# Substitutions in an antibody Fv directed at a helix-turn-helix protein

The target is a helix-turn-helix domain-containing protein from Actinomycetes, and the sequence used may represent a single domain. The site lies on several helices and their adjoining loops, where charged and nonpolar side chains sit close together.

Target sequence: MDELVALYGAGLSIAEVSRKFGIYTRTAAAHLVRRSVSLRQRGLALADTPEAVRLYVSGLTLVEVGLRFGVSQQAVRRAVAAAGVEIRPRGRRAKERLT

Starting Fv, heavy and light chains: VH: QVQLVQSGAEVKETGESLNISCKVSGNSFTIDFISWVRQMPGNGLEWMGRIYLGRPYINYRPSFQGHVTISADKSTSTAYLQWRSLKASDTAMYYCAREGFPPRSNRGSDYDRNIWGQGTMVTVSS VL: EIVMTQSPLTLPVTPGAPASISCRSSQSLQLAGGFALLDWYLQKPGQSPQLLIYLKSNRYSGVPDRFSGSGSGTDFTLKISRVEAEDVGVYYCMQLLKNSDFGQGTRLEIK

Computed backbone of the complex, before any changes:
């Protein structure tokens, strides 16, 4: 159970933690609240949007940005689009790689 | 505390190869990007490219693509800048810079382009 | 790609006087929500560059309040309300939209 709190603190969503421990999301949330952990908003905080956009434009995936801020990739997608940045098509990164 | 430590100064001749390094030291968990920046004597800063250490992803400024190779070794947290054949115009100071991971508990975040190596001076004589 | 133009290239300043450095981009760096993909750096003599202002107007940790950033669209300004001797160096703007490109730099000097 200390691992559950640590993984949530490291940026995993309640759903991801619940899946890892094989428990309901309500149970995982209750455990976090019992340990006095404040539950994150599911959306990206407005104050974090500029940095999230900057990381995405630099080449991080939506998932990678989401992990850094402890939010879902959909929350990052919404924030990036709302800032006026075009969402990259899947697979574009492979074309930019060099070996 | 996280630091970027670069390899020492180099004195080379035109046509020689060179590999300089940038090692991340300290208790850093995640390294998103390492960028390389050139500064020719008496001139300003030029961004050369970046590498993501989380997966194979390299982005070059077009003018440097094909002339230099940016690479990394994730197991040693080290980025590299390599020339196969140096030119006299490669004489410059080379910096690496890194993006950090924002603290989980801090709702604002510091933008980590402020973590820079000490620079590697490369002198290429003709 | 994106051309970054700074002015002036050299800025002699009397200690205690204000200073203003301009940076212009060939494309808009402005994002919705009042932010822009533009940073300001200072390179003091003999040192690596250091971040002053990120994303147009946010002071980096430990940067004194006398530094401020502003602007919109393609026009951006770094202001120093009262220049001190320790502020000597070369100031760069940098765009973050397409790859990354620096302006040519503004050398701040005490006269």
């Amino acid at each position: 159970m200390d691992e559950l709190v640590a993984l949530y603190g490291a940026g995993l969503s309640i759903a991801e933690v619940s899946r890892k421990f094989g428990i309901y999301t309500r149970t995982a949330a209750a455990h976090l609240v019992r340990r006095s952990v404040s539950l994150r908003q599911r959306g990206l905080a407005l104050a974090d949007t500029p940095e999230a956009v900057r990381l995405y434009v630099s080449g991080l995936t939506l998932v990678e940005v989401g992990l850094r801020f402890g939010v879902s990739q959909q929350a990052v997608r919404r924030a990036v689009a709302a800032a006026g940045v075009e969402i990259r098509p899947r697979g574009r990164r492979a074309k930019e790689r060099l070996t | 505390q996280v630091q970027l430590v670069q390899s020492g100064a180099e004195v080379k001749e035109t046509g020689e190869s060179l590999n300089i390094s940038c090692k991340v030291s300290g208790n850093s968990f995640t390294i998103d990007f390492i960028s390389w920046v050139r500064q020719m004597p008496g001139n300003g800063l030029e961004w050369m490219g970046r590498i993501y250490l989380g997966r194979p992803y390299i982005n070059y400024r077009p003018s440097f693509q094909g002339h230099v190779t940016i690479s990394a070794d994730k197991s040693t947290s080290t980025a590299y800048l390599q020339w196969r054949s140096l030119k006299a115009s490669d004489t410059a100071m080379y910096y690496c810079a890194r993006e950090g991971f924002p603290p989980r508990s801090n709702r604002g975040s510091d933008y980590d382009r402020n973590i820079w190596g000490q620079g590697t001076m490369v002198t290429v004589s003709s | 790609e994106i051309v970054m133009t700074q002015s002036p290239l050299t800025l002699p300043v009397t200690p205690g006087a204000p200073a203003s450095i301009s940076c212009r981009s060939s494309q808009s760096l402005q994002l919705a929500g009042g932010f822009a993909l533009l940073d300001w750096y200072l390179q003091k003599p003999g040192q690596s560059p250091q971040l002053l202002i990120y994303l147009k107007s946010n002071r980096y940790s430990g940067v004194p309040d006398r530094f401020s950033g502003s602007g919109s669209g393609t026009d951006f300004t770094l202001k120093i309300s009262r220049v001190e001797a320790e502020d000597v160096g070369v100031y760069y703007c940098m765009q973050l939209l397409k790859n990354s490109d620096f302006g040519q730099g503004t050398r701040l000097e005490i006269k």

Every structure and binding effect described here is a computational prediction, not a measurement. Numbering runs sequentially along each chain and follows no antibody scheme. Each variant is built on, and compared with, the current lead, which is initially the starting Fv.

## 1. Heavy-chain positions 55 and 102

Heavy-chain p.Arg55Leu and p.Pro102Met are predicted to diminish binding sharply. In the current lead, heavy-chain Arg55 in CDR-H2 forms a salt bridge with target Glu64 and a hydrogen bond to the target Gly59 backbone, while heavy-chain Pro102 in CDR-H3 only grazes target Arg68. Leucine cannot make those polar bonds, and removing proline may loosen the loop, but the variant cannot be placed reliably enough to test either explanation.

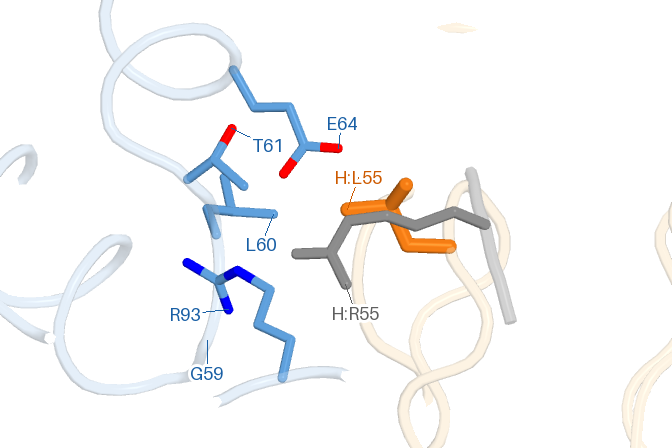
Heavy-chain p.Arg55Leu near target Gly59 and Glu64, with the old side chain gray, the new one orange and target residues blue. In every panel, a dashed line is a polar contact in that particular model; only those that persist from model to model count as bonds in the text.

## 2. Heavy-chain positions 57 and 101

Combining heavy-chain p.Tyr57Arg with p.Phe101Ile is expected to hurt binding. The original tyrosine rests on target Gly59 and Glu96, and the phenylalanine on target Arg68. Losing these flat aromatic surfaces is a plausible cause, although the variant's position on the target is uncertain.

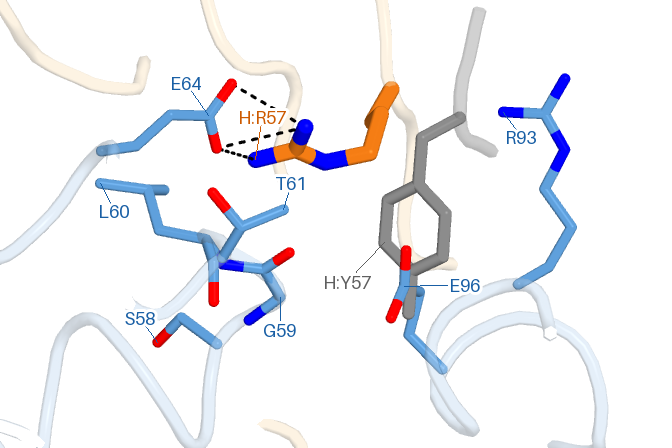
Heavy-chain p.Tyr57Arg near target Gly59 and Glu96.

## 3. Heavy-chain 113 and light-chain 35

Heavy-chain p.Arg113Lys with light-chain p.Phe35Val is predicted to weaken binding. Heavy-chain Arg113 lies against the similarly charged target Arg54, whereas lysine makes no persistent contact. In CDR-L1, valine still touches target Pro50 but offers less surface than phenylalanine. The reduced packing may outweigh gains elsewhere, including a salt bridge from light-chain Asp39 to target Arg54.

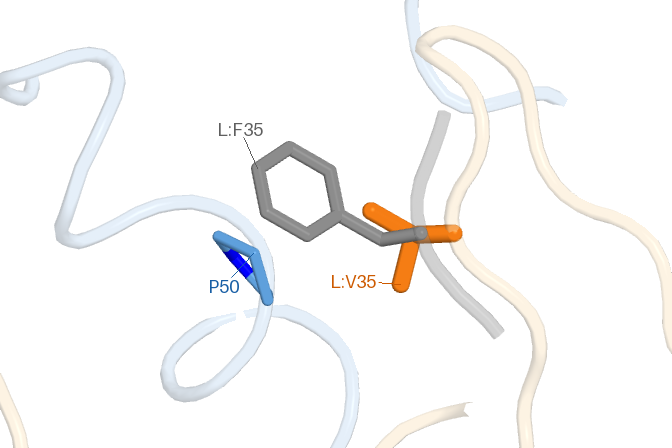
Light-chain p.Phe35Val beside target Pro50.

## 4. Heavy-chain 55 and light-chain 31

With heavy-chain p.Arg55Lys and light-chain p.Leu31Met, predicted binding is essentially unchanged. The lysine gives up arginine's bonds to target Gly59 and Glu64 and sits near positive target Arg93. As the pose shifts, the methionine meets target Val53 instead of Val85, and light-chain Leu37 also reaches that valine. The new nonpolar packing may offset the polar losses. Neither substitution is retained.

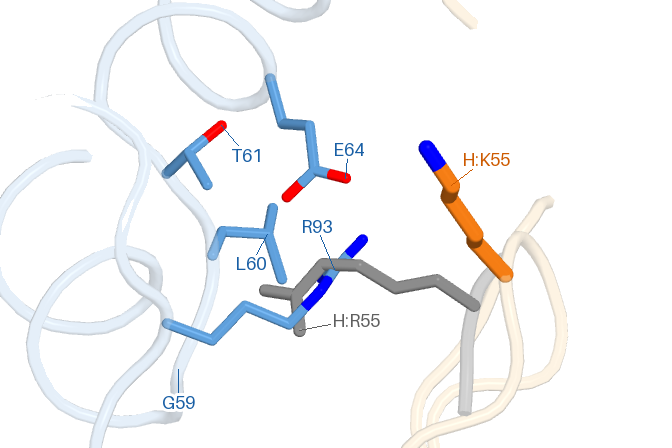
Heavy-chain p.Arg55Lys near target Gly59, Glu64 and Arg93.

## 5. Heavy-chain positions 101 and 113

The heavy-chain pair p.Phe101Tyr and p.Arg113Tyr is predicted to strengthen binding. The Fv repositions, and the ring at heavy-chain 101 moves from target Arg68 to Glu51 and Arg54, a charged surface that plausibly suits tyrosine's more polar ring. Heavy-chain Tyr113 has no lasting contact but removes a positive charge beside target Arg54. Heavy-chain Thr30 and Ile31 now engage target Arg68. Neither substitution can be credited alone, and both enter the current lead.

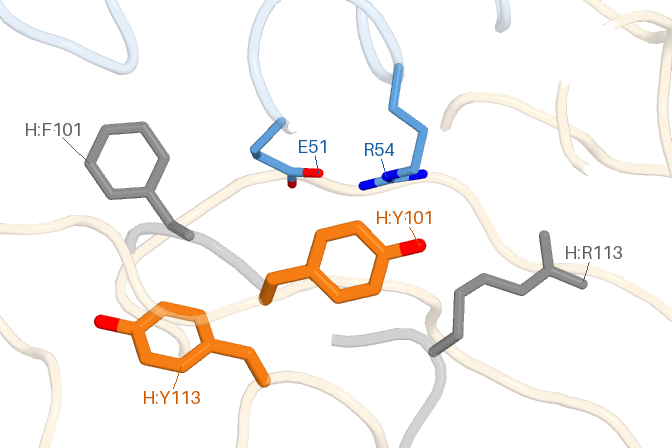
Heavy-chain p.Phe101Tyr and p.Arg113Tyr with target Glu51 and Arg54.

## 6. Heavy-chain positions 33 and 57

Introducing heavy-chain p.Phe33Leu and p.Tyr57Pro is predicted to diminish binding. The CDR-H1 phenylalanine spans target Ser58, Gly59 and Leu60, of which leucine reaches only Leu60. Proline loses the tyrosine's contact with target Gly59. Because glycine leaves the backbone exposed, broad rings probably cover this turn better than smaller side chains.

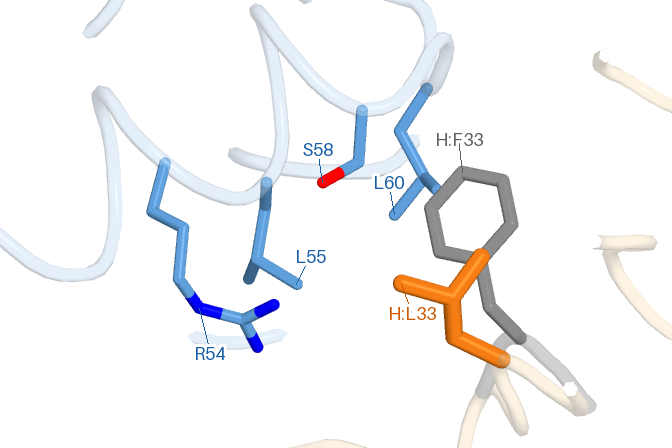
Heavy-chain p.Phe33Leu near target Ser58 and Leu60.

## 7. Heavy-chain 101 and light-chain 31

Heavy-chain p.Tyr101Gln together with light-chain p.Leu31Val is expected to hurt binding severely. The glutamine keeps contact with target Glu51 and adds a backbone hydrogen bond there, but loses the ring's packing against target Arg54. The valine touches target Val85, as leucine does. Both side chains shrink, suggesting that the added bond cannot replace the lost surface.

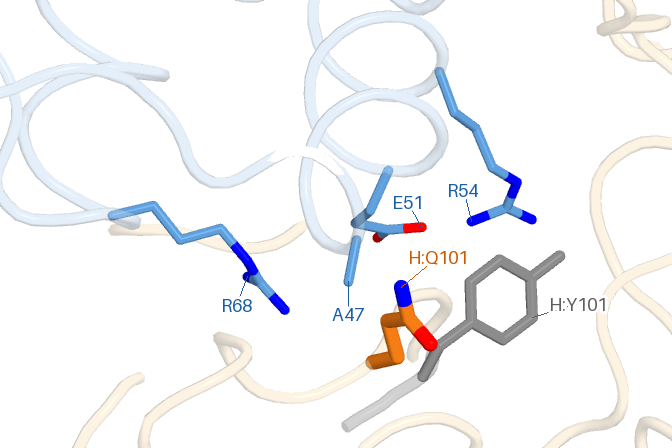
Heavy-chain p.Tyr101Gln near target Glu51 and Arg54.

## 8. Heavy-chain positions 101 and 107

Heavy-chain p.Tyr101Asp and p.Arg107Pro are predicted to weaken binding greatly. No dependable pose emerges, so any explanation is tentative. Aspartate would replace the ring with a negative charge near target Glu51. Heavy-chain Arg107 has no stable contact to lose, but proline could distort CDR-H3.

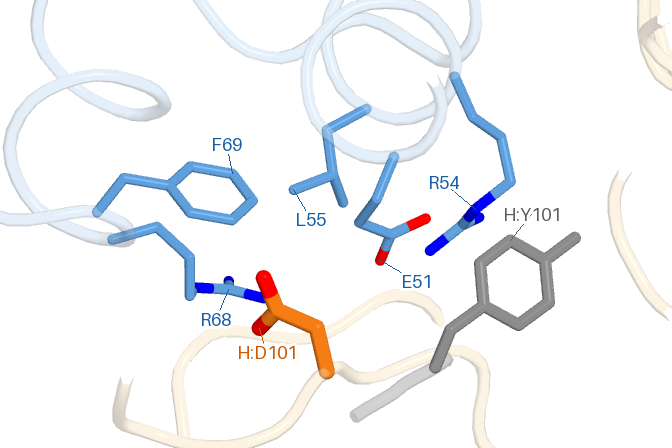
Heavy-chain p.Tyr101Asp near target Glu51 and Arg54.

## 9. Heavy-chain 99 and light-chain 31

Heavy-chain p.Glu99Arg with light-chain p.Leu31Phe is predicted to boost binding. In the current lead, the CDR-H3 glutamate has a backbone hydrogen bond with target Arg54. Arginine instead forms a salt bridge with target Glu51 and lies against Arg54 despite their shared charge. The phenylalanine covers target Val53 as well as Val85, a good match for a large nonpolar ring. In the shifted pose, heavy-chain Tyr101 trades target Arg54 for Phe69, and light-chain Leu97 reaches target Val57. Either substitution may contribute, and both are carried forward.

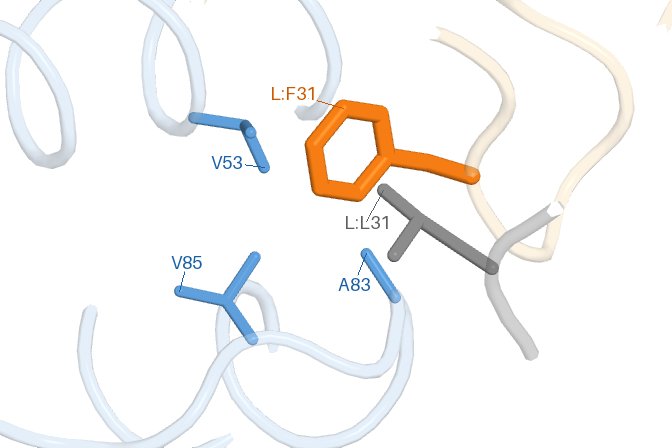
Light-chain p.Leu31Phe with target Val53 and Val85.

## 10. Heavy-chain positions 52 and 57

The CDR-H2 substitutions, heavy-chain p.Tyr52Met and p.Tyr57Glu, are expected to hurt binding. Methionine preserves the contact with target Leu60, but glutamate only skims target Ser58 and Gly59, and heavy-chain Arg55 loses its packing against target Glu64. The result is consistent with a preference for a ring over target Gly59, although heavy-chain 57 is never changed alone.

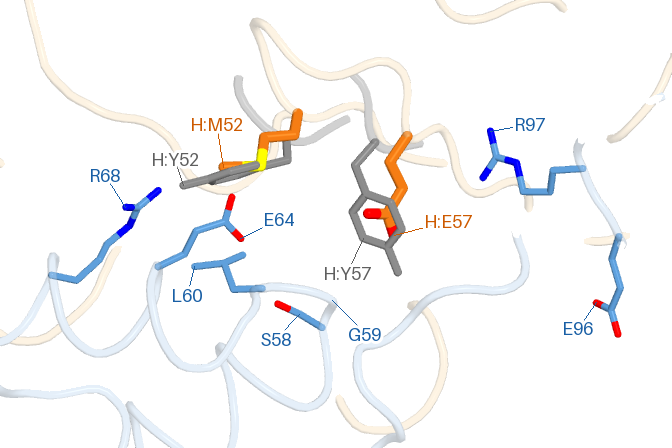
Heavy-chain p.Tyr57Glu and p.Tyr52Met near target Ser58, Gly59 and Leu60.

## 11. Heavy-chain 58 and light-chain 37

Pairing heavy-chain p.Ile58Leu with light-chain p.Leu37Gln is predicted to diminish binding markedly. The CDR-H2 residue exchanges a marginal contact with target Leu98 for packing on Arg97. In CDR-L1, glutamine bonds to the target Pro50 backbone but abandons leucine's contact with target Arg54. That arginine's hydrocarbon stem may be better served by a nonpolar partner. Heavy-chain Tyr101 also leaves target Phe69.

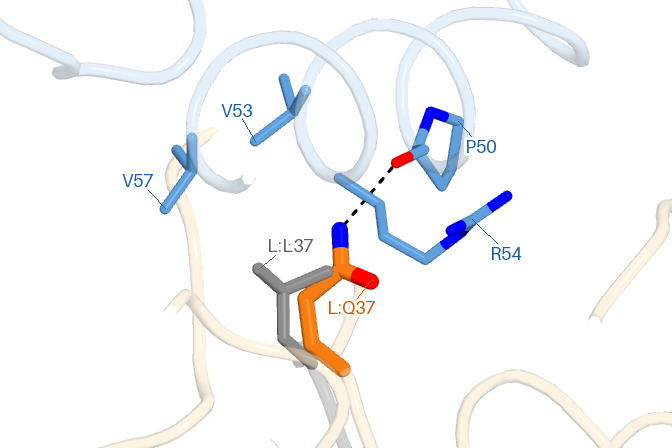
Light-chain p.Leu37Gln near target Pro50 and Arg54.

## 12. Heavy-chain 58 and light-chain 96

Heavy-chain p.Ile58Gly and light-chain p.Leu96Phe are predicted to weaken binding substantially. Heavy-chain 58 remains peripheral, and the CDR-L3 phenylalanine meets target Arg54 as leucine does. However, the pose changes and heavy-chain Arg99 loses its salt bridge with target Glu51. The larger ring may crowd this region, or glycine may destabilize CDR-H2.

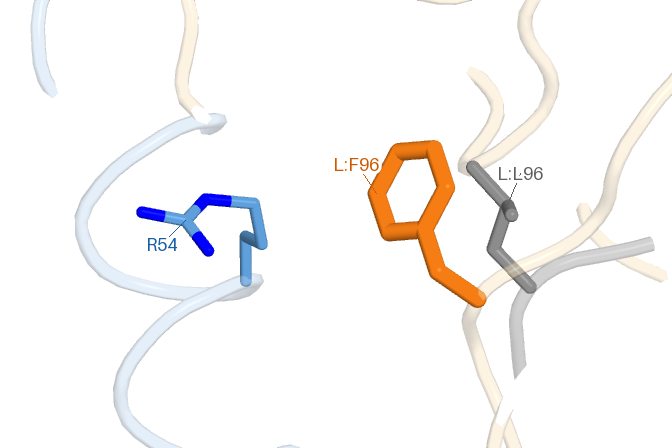
Light-chain p.Leu96Phe beside target Arg54.

## 13. Light-chain positions 35 and 37

Together, light-chain p.Phe35Met and p.Leu37Tyr are expected to hurt binding considerably. The phenylalanine by now covers target Pro50, Val53 and Ala83, whereas methionine retains only Pro50. Tyrosine keeps the contact with target Arg54 and both touches and hydrogen-bonds to Pro50. Its bulk may nevertheless displace the Fv, since heavy-chain Asp32 loses a salt bridge with target Arg54 and light-chain Phe31 leaves target Val85.

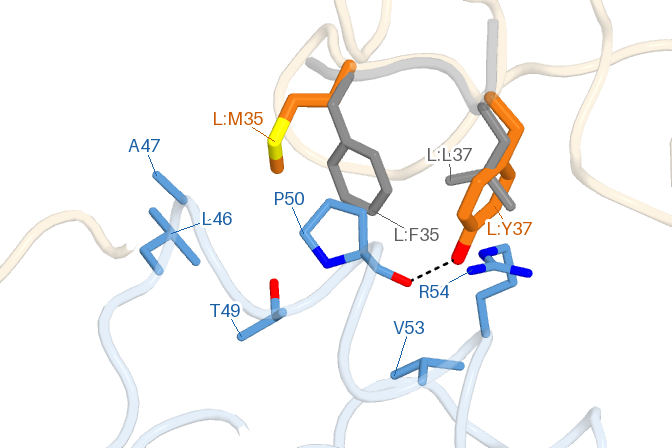
Light-chain p.Phe35Met and p.Leu37Tyr near target Pro50, Val53 and Arg54.

## 14. Heavy-chain 103 and light-chain 32

Heavy-chain p.Pro103Arg with light-chain p.Ala32Lys is predicted to strengthen binding. Where the CDR-H3 proline has no steady partner, arginine rests on target Ala47 and forms a salt bridge with Asp48. The lysine preserves alanine's packing and backbone hydrogen bond with target Ala83. With the pose adjusted, heavy-chain Tyr101 bonds to the target Ala47 backbone, and heavy-chain Tyr111 to target Glu51 and Arg68. This polar network is the likeliest explanation, although the substitutions are not separated. Both join the current lead.

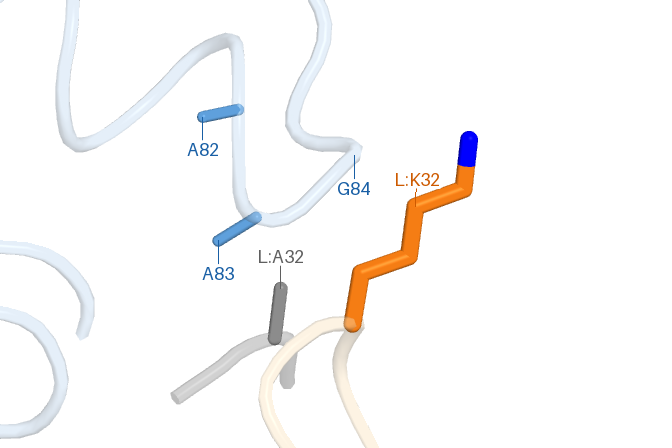
Light-chain p.Ala32Lys beside target Ala82, Ala83 and Gly84.

## 15. Heavy-chain positions 102 and 111

Heavy-chain p.Pro102Ile and p.Tyr111Asp leave predicted binding about the same. Aspartate loses the tyrosine's bonds to target Glu51 and Arg68, while isoleucine gains a backbone hydrogen bond with Glu51 that proline lacks. Heavy-chain Tyr101 loses its bonds to target Ala47 and Asp48, but heavy-chain Tyr52 gains one to target Arg68. The rearranged contacts appear to compensate, and the current lead is kept.

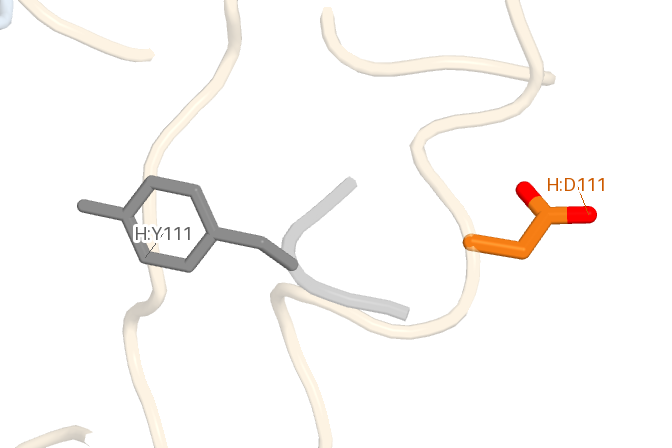
Heavy-chain p.Tyr111Asp, with no target residue near enough to be drawn.

## 16. Light-chain positions 35 and 55

Light-chain p.Phe35Met combined with p.Leu55Val is predicted to diminish binding. Methionine reaches target Pro50 and Val53 but not Ala83, and the shorter CDR-L2 valine still touches target Pro50. Heavy-chain Tyr111 also loses its hydrogen bonds, suggesting that thinner light-chain packing affects how the whole Fv sits.

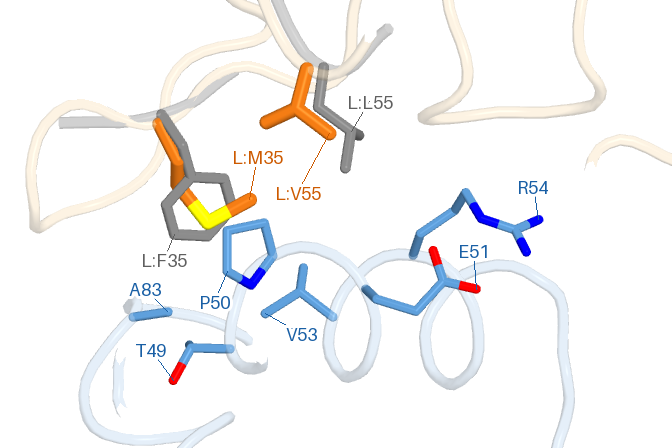
Light-chain p.Phe35Met and p.Leu55Val near target Pro50, Val53 and Ala83.

## The final design and the target's preferences

The best design overall is variant 14, which has a confidently modelled interface and is predicted to bind far more strongly than the starting Fv. It carries heavy-chain p.Glu99Arg, p.Phe101Tyr, p.Pro103Arg and p.Arg113Tyr, with light-chain p.Leu31Phe and p.Ala32Lys.

Final sequences: VH: QVQLVQSGAEVKETGESLNISCKVSGNSFTIDFISWVRQMPGNGLEWMGRIYLGRPYINYRPSFQGHVTISADKSTSTAYLQWRSLKASDTAMYYCARRGYPRRSNRGSDYDYNIWGQGTMVTVSS VL: EIVMTQSPLTLPVTPGAPASISCRSSQSLQFKGGFALLDWYLQKPGQSPQLLIYLKSNRYSGVPDRFSGSGSGTDFTLKISRVEAEDVGVYYCMQLLKNSDFGQGTRLEIK

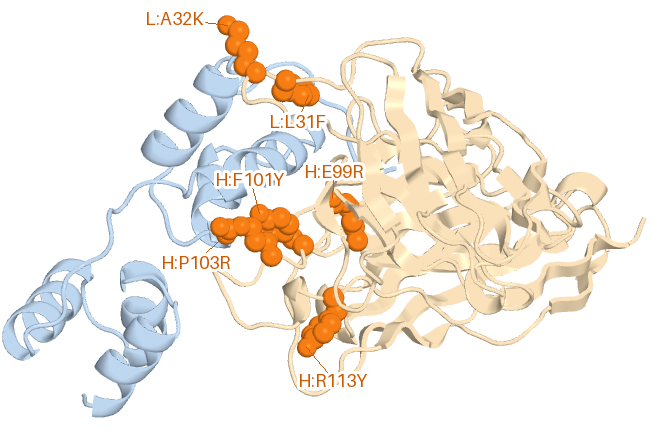
The final complex, with the target pale blue, the Fv pale orange and side chains that differ from the start as orange spheres.

Because all substitutions are made in pairs, preferences at single positions are inferred. The predictions favor a CDR-H3 that meets acidic target Glu51 and Asp48 with arginines at heavy-chain 99 and 103, alongside a tyrosine at heavy-chain 101. On the nonpolar patch of target Pro50, Val53, Ala83 and Val85, they favor phenylalanines at light-chain 31 and 35. Around target Ser58, Gly59 and Leu60, they favor keeping the rings at heavy-chain 33 and 57, and against target Arg54, the leucines at light-chain 37 and 96.

Some polar contacts appear exchangeable, since those of heavy-chain Arg55 and Tyr111 can be lost without a net predicted cost when other contacts form. The predictions argue against removing the interface rings at heavy-chain 33, 57 and 101 or light-chain 35, against bulkier or polar replacements for the leucines beside target Arg54, and against trading broad packing for an isolated hydrogen bond.